# A nanobody against a helix and its flanking loops on a UPF0102 protein

The nanobody covered one face of a helix, rich in methionine, and the loops and strand residues around it. This surface belonged to the UPF0102 protein SAMN02910298_00493 from Lachnospiraceae.

Target sequence: MNYRKQGNDFEQLAADYLKNNGMKILKQNFYCKMGEVDIVGKDGDYLVFVEVKYRKNKRTGSAVEAVNYNKKRKISRCADVYMMMNHVSSDTSVRFDVVAIEEGHLSHFKNAFEYIPIC

Starting nanobody: QVQLVETGGGLVQAGGSLRLSCAASGSTISNYNMGWFRQAPGKEREFVATIFSFGGITYYADSVKGRFTISRDNGKNMVYLQMHSLKPEDTAIYYCAARRPSYSPYGKAEDYWGQGTQVTVSS

The helix presented target R77, D80, V81, M83, M84 and M85, bordered by C32 to M34, H87 to S90, V94 and the C-terminal tail. Numbering runs sequentially along each chain and follows no antibody scheme.

Every structure and outcome here was computed, and no affinity was measured. Each step was compared with the working design, meaning the best one so far, and only improvements were carried forward.

## 1. P105G

Binder P105, in CDR3, had no consistent contact with the target. The predicted effect of P105G was neutral. Glycine found no partner either, although binder P101 now rested against target Y115. Proline's rigidity seemed dispensable here.

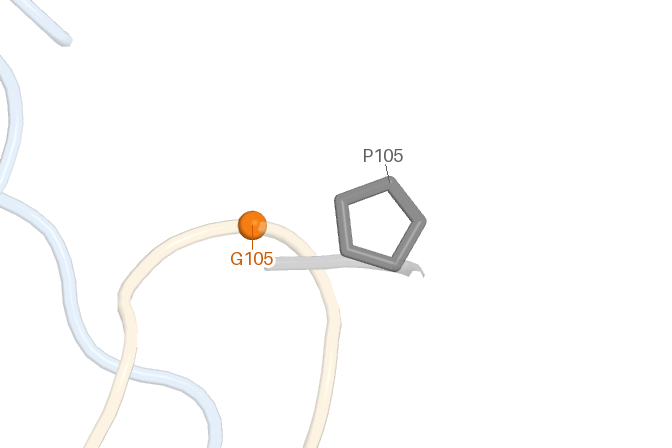
P105G, with the old binder overlaid on the new pose, the old residue gray and the new orange; target residues, blue in other close-ups, are too distant to appear. These views use one predicted model apiece and draw its polar contacts as dashes; some don't hold up in repeat predictions, and the text doesn't count them.

## 2. F52L

In CDR2, F52L replaced a ring that lay against target D80, V81 and M84 with a branched aliphatic chain. The predicted effect was negative, and no reliable pose emerged. Leucine is also hydrophobic, so its shorter reach or branched shape may have fitted the helix poorly.

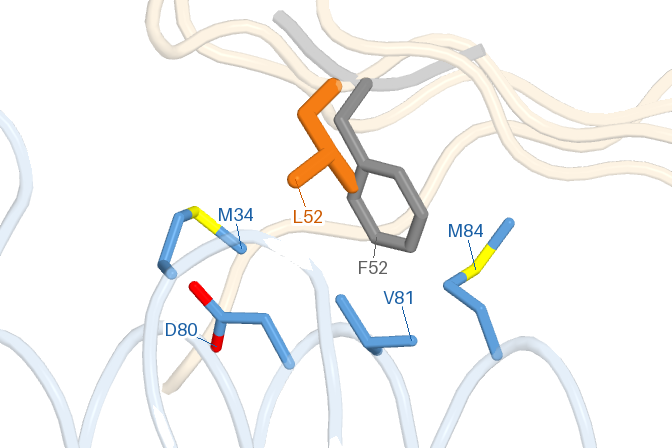
F52L beside target M34, D80, V81 and M84.

## 3. D111R

D111R reversed the charge of a CDR3 residue that only grazed target S90. This had a strongly negative predicted effect, and the binder could not be placed with confidence. So faint a contact does not explain the loss; arginine may have disturbed CDR3 itself.

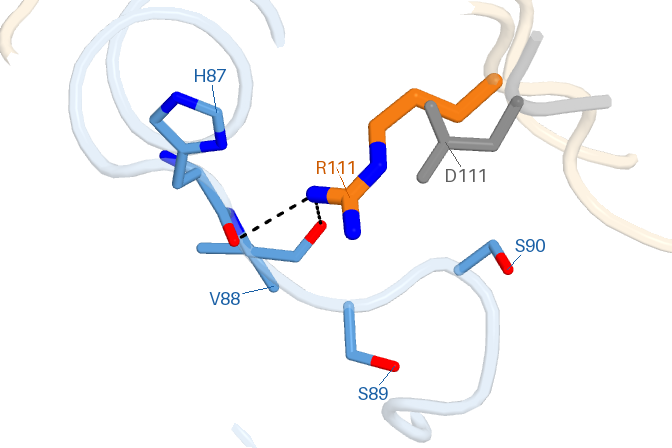
D111R near target H87, V88, S89 and S90.

## 4. R99W

R99W put tryptophan in CDR3 where arginine had hydrogen-bonded to the backbone of target M83 and V88 and leaned on M84. The predicted effect was strongly negative, with no dependable pose. Arginine can offer flexible hydrogen-bond donors to backbone carbonyls near a helix end, an arrangement that a rigid indole probably could not reproduce.

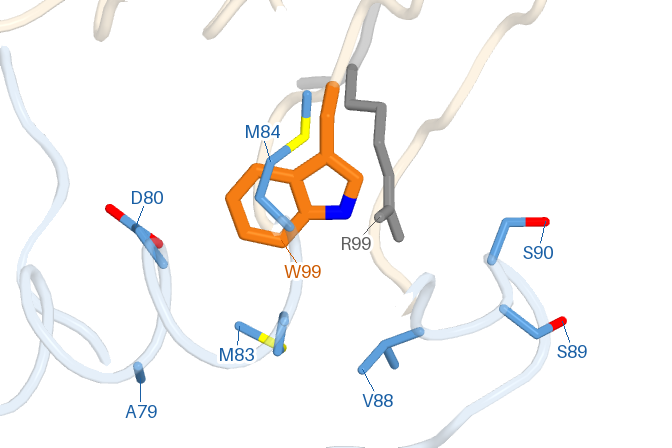
R99W among target D80, M83, M84, V88 and S90.

## 5. Y59N+S102N+Y103R

Binder Y59, in CDR2, touched target C32, K33, V81 and M85 and hydrogen-bonded to the K33 backbone. In CDR3, S102 had no regular partner, while Y103 met target V94 and Y115. For Y59N+S102N+Y103R, the predicted effect was strongly negative, and the pose was uncertain. Losing both aromatic rings was a plausible cause, but no single edit could be blamed.

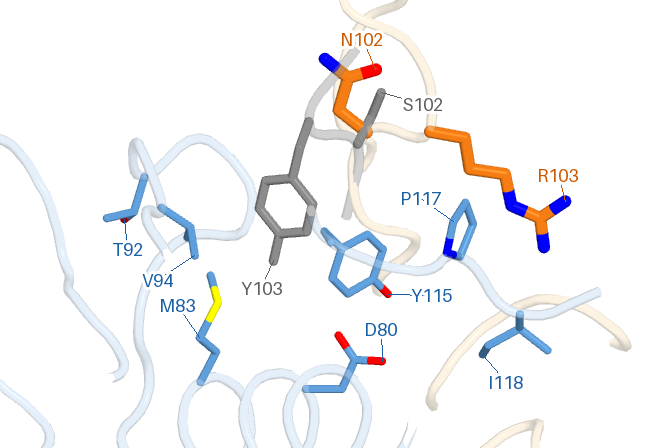
Y103R and S102N, overlaid on the earlier design's pose, near target M83, V94, Y115 and P117.

## 6. Y59S+S102D+Y103F

Y59S+S102D+Y103F changed the same binder positions: Y59 between the target's K33 loop and helix, the unengaged S102, and Y103 against target V94 and Y115. Together their predicted effect was neutral.

The pose shifted. Binder S59 only brushed target M85, but D102 reached target P117, F103 contacted M83 as well as V94 and Y115, and binder F54 gained target V81. Framework F37 and R45 lost target H87, and F47 lost M85. The new contacts may have offset the losses.

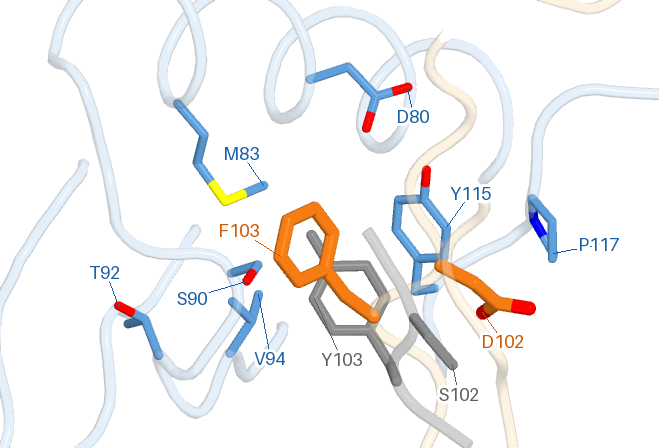
Y103F and S102D with target M83, V94, Y115 and P117.

## 7. M34I+R99Y+P101T

The binder's own M34, in CDR1, skimmed target M84, and its P101 skimmed target D80 and Y115. M34I+R99Y+P101T changed both, along with the arginine bonded to the target backbone at M83 and V88. A strongly negative predicted effect followed, without a trustworthy pose. Step 4 made the loss of R99 the leading suspect, though it was not isolated here.

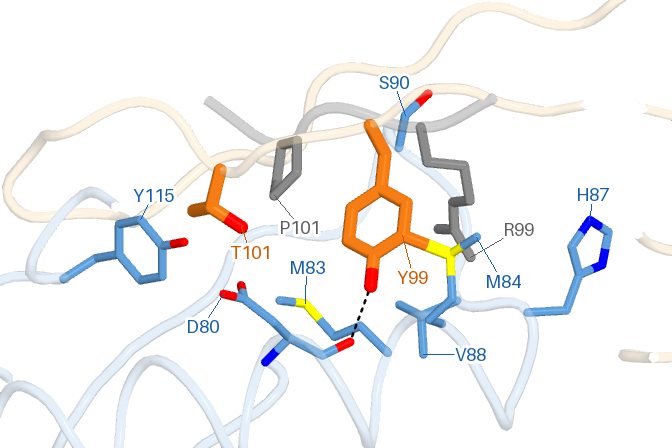
R99Y and P101T near target D80, M83, M84, V88 and Y115.

## 8. A97D

Binder A97, at the base of CDR3, lay just within reach of target M84. The predicted effect of A97D was negative. Aspartate kept that marginal contact, but binder R99 lost its hydrogen bond to the target M83 backbone. A carboxylate beside a nonpolar patch may have been poorly solvated, or may have drawn the arginine aside.

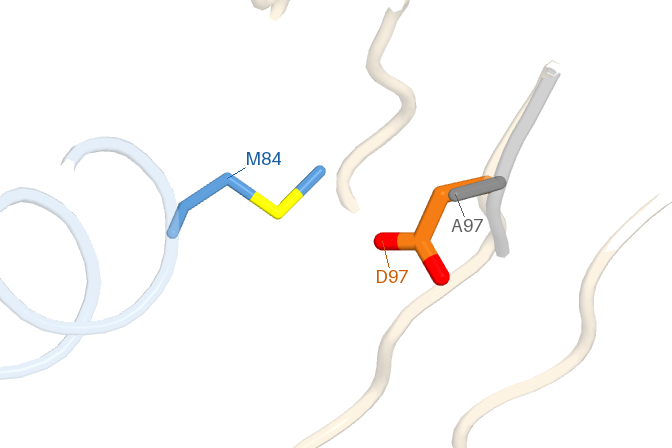
A97D next to target M84.

## 9. F52M

F52M exchanged the CDR2 ring on target D80, V81 and M84 for an unbranched, sulfur-containing chain. The predicted effect was positive, and the edit entered the working design.

M52 retained target D80 and V81 but gave up M84, so added contact did not explain the gain. Methionine's flexibility may have let it follow the helix surface better than either rigid phenylalanine or branched leucine.

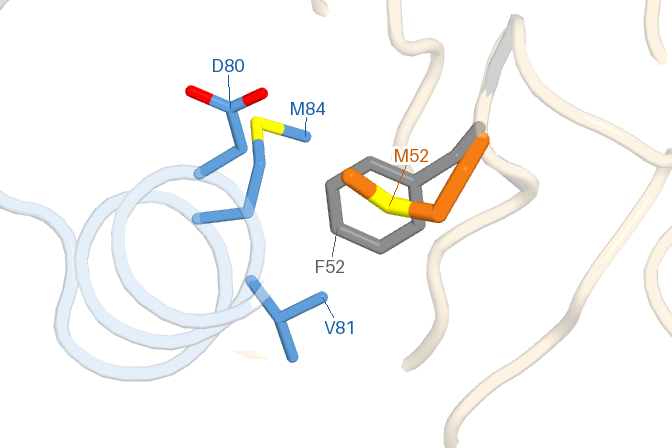
F52M with target D80, V81 and M84.

## 10. I57L

In the working design, CDR2 residue I57 rested on target K33 and M34. I57L proved neutral in its predicted effect. Leucine kept the same partners, suggesting that this site cared little where the side chain branched.

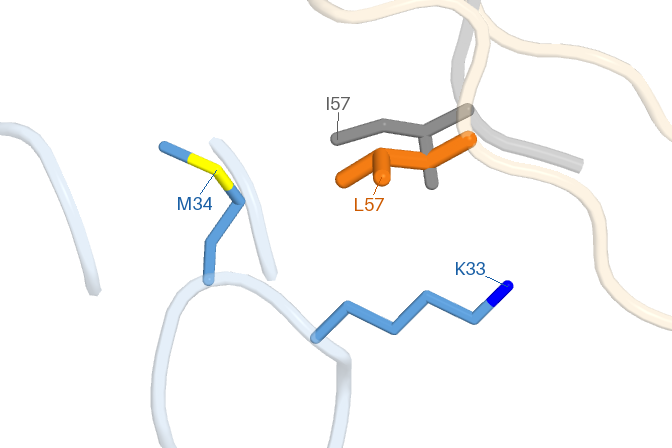
I57L beside target K33 and M34.

## 11. T50E

T50E lengthened and charged a CDR2 residue that lightly touched target M84. The predicted effect was strongly negative, and no convincing pose was found. Glutamate probably crowded the methionine-rich face of the helix, where burying a charge would be costly and target D80 could repel it.

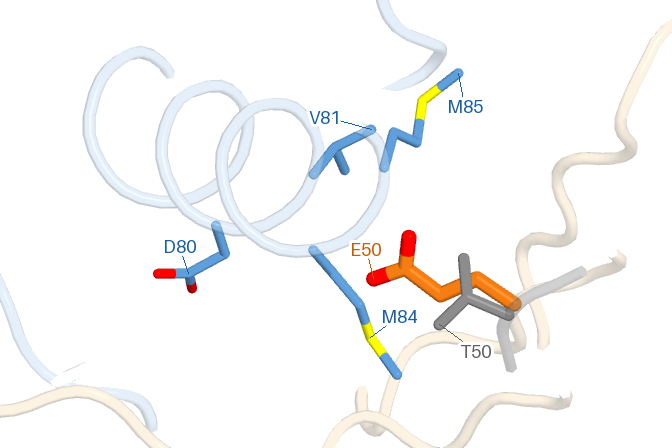
T50E facing target D80, V81, M84 and M85.

## 12. Y59D

Binder Y59 still spanned target C32, K33, V81 and M85, with its hydrogen bond to the K33 backbone. Y59D had a strongly negative predicted effect. Aspartate barely reached V81 and M85, while binder R99 lost its packing against target M84, and D111 against S90. The short, charged side chain apparently could not bridge loop and helix, and unlike serine in step 6 it came with no compensating contacts.

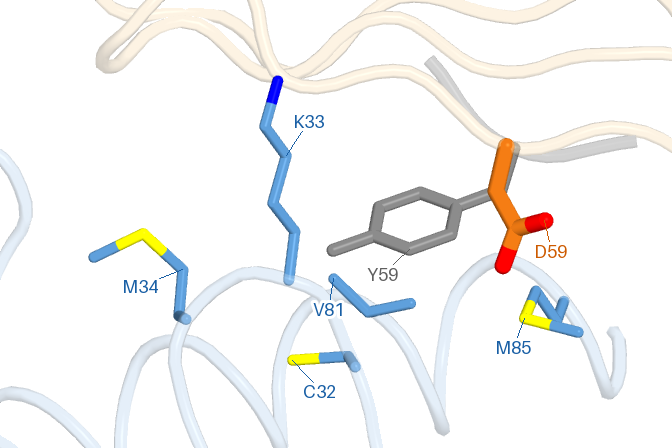
Y59D among target C32, K33, M34, V81 and M85.

## 13. N33D+T50E+A109M

Binder N33, in CDR1, sat against target M84, which T50 also grazed, and A109 in CDR3 met target S90. The predicted effect of N33D+T50E+A109M was strongly negative, leaving the pose unresolved. T50E had been very damaging alone, so little could be learned about its companions.

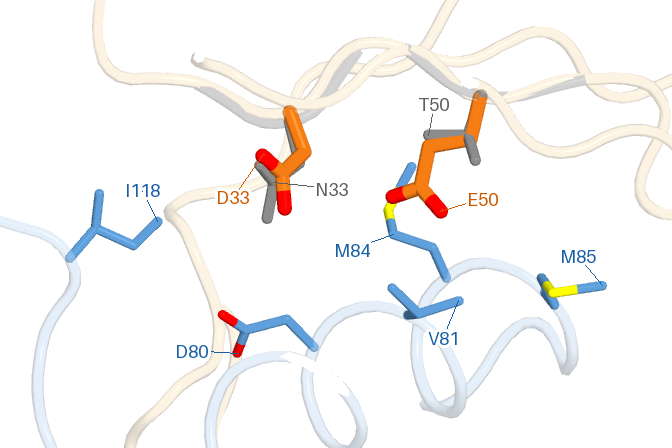
N33D and T50E, overlaid on the earlier design's pose, near target D80, V81, M84 and M85.

## 14. M52F+P101G+Y103R

Before M52F+P101G+Y103R, binder M52 lay on target D80 and V81, P101 brushed D80 and Y115, and Y103 covered M83, V94 and Y115. The combined predicted effect was negative.

F52 regained target M84, and binder N31 picked up target C119. G101 only skimmed target Y115, and R103 traded the tyrosine's partners for a faint contact with P117. Undoing step 9 and vacating that hydrophobic patch could both have contributed.

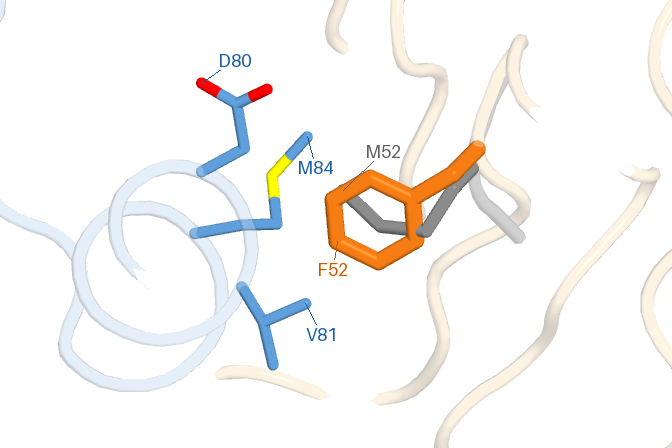
M52F against target D80, V81 and M84.

## 15. S53A+F54V+I57S

S53A+F54V+I57S made each of these CDR2 side chains smaller. S53 had grazed target I118, F54 had contacted target M34, R77 and I118, and I57 had contacted target K33 and M34. The predicted effect was positive, and all three edits joined F52M in the working design.

A53 still grazed I118, V54 kept only R77, and S57 kept only K33. In the framework, R45 gained a backbone hydrogen bond to target H87, and F47 reached target M84. A slimmer CDR2 may have let the framework settle against the helix, although the credit belonged to the group.

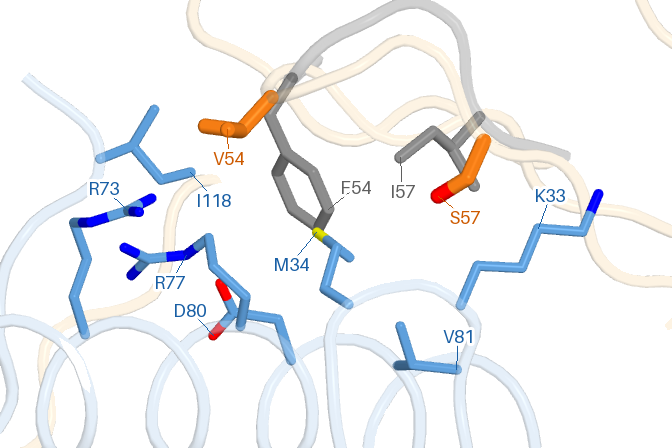
F54V and I57S with target K33, M34, R77 and I118.

## 16. A109L

A109L enlarged the CDR3 residue resting on target S90. Its predicted effect was neutral, so alanine stayed. Leucine kept S90; binder R99 gained a hydrogen bond to the target M83 backbone and P101 settled on target Y115, while Y103 lost M83. The site seemed to have room for bulk without rewarding it.

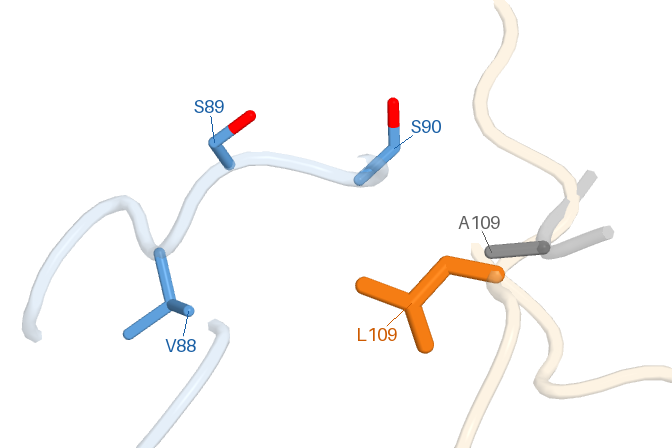
A109L beside target V88, S89 and S90.

## 17. G55D+Y106S+E110K

Binder G55 in CDR2, and Y106 and E110 in CDR3, had no lasting target contacts. G55D+Y106S+E110K gave a neutral predicted effect and was not kept.

D55 now met target M34, and K110 brushed target S90. Binder V54 and R99 gained target I118 and S90, respectively, and P101 made a backbone hydrogen bond to target Y115. However, framework F37 lost target M84 and R45 lost H87, so the changes may have cancelled out.

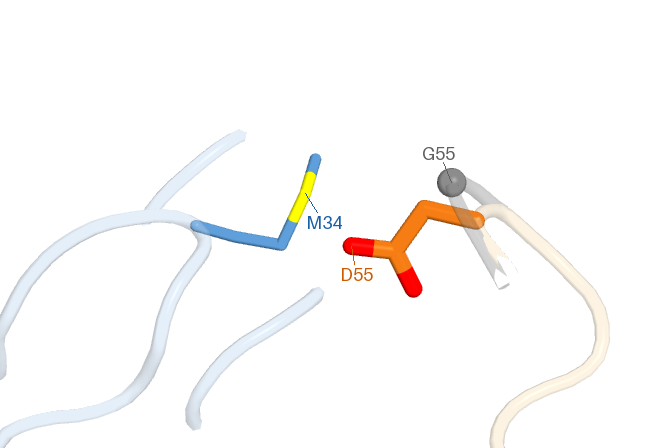
G55D next to target M34.

## 18. Y59D

Y59D was now applied with the slimmer CDR2, where tyrosine still touched target C32, K33, V81 and M85 and bonded to the K33 backbone. The predicted effect was again strongly negative.

D59 retained only V81. Binder S57 moved from target K33 to M34, V54 gained target I118, and T58 gained a hydrogen bond to K33, while R45 lost its backbone bond to H87. These rearrangements apparently could not replace the aromatic bridge.

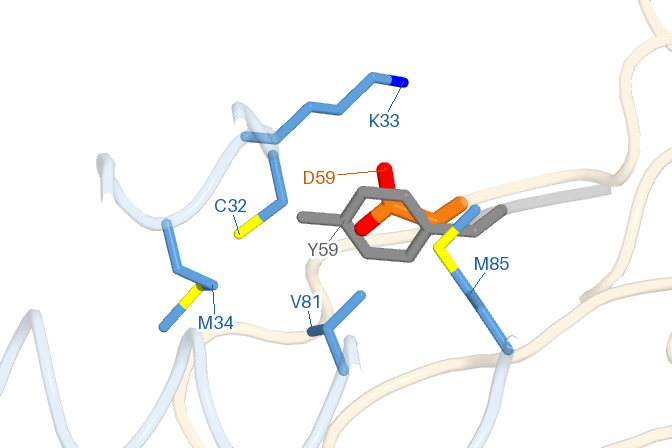
Y59D with target C32, K33, M34, V81 and M85.

## The final design and what the target favored

The best design carried F52M+S53A+F54V+I57S. Its predicted effect relative to the start was strongly positive, and its interface was modelled with moderate confidence.

Final nanobody: QVQLVETGGGLVQAGGSLRLSCAASGSTISNYNMGWFRQAPGKEREFVATIMAVGGSTYYADSVKGRFTISRDNGKNMVYLQMHSLKPEDTAIYYCAARRPSYSPYGKAEDYWGQGTQVTVSS

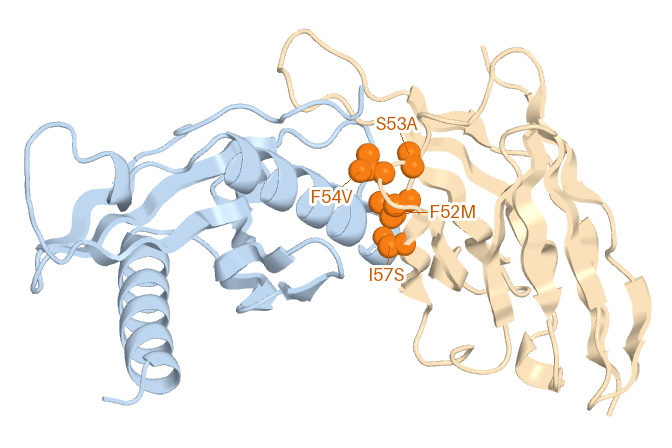
The whole final complex, with the target pale blue, the binder pale orange and side chains that differ from the start as orange spheres.

The predictions favored a largely uncharged cover over the target's helix. Binder N33, F37, F47 and T50 gathered around target M84, while framework F37, R45 and W113 met H87. Tyrosine suited binder position 59, bridging the K33 loop and the helix, and arginine suited 99, where it reached the target backbone. An aromatic ring at 103 appeared to suit target M83, V94 and Y115, though that position was only edited in combinations.

In CDR2, the predictions preferred flexible methionine at 52 and, as a set, smaller residues at 53, 54 and 57. They tolerated glycine at 105 and leucine at 109. They disfavored acidic residues at binder 50, 59 and 97, leucine at 52, aromatic replacements for R99, and arginine at 111.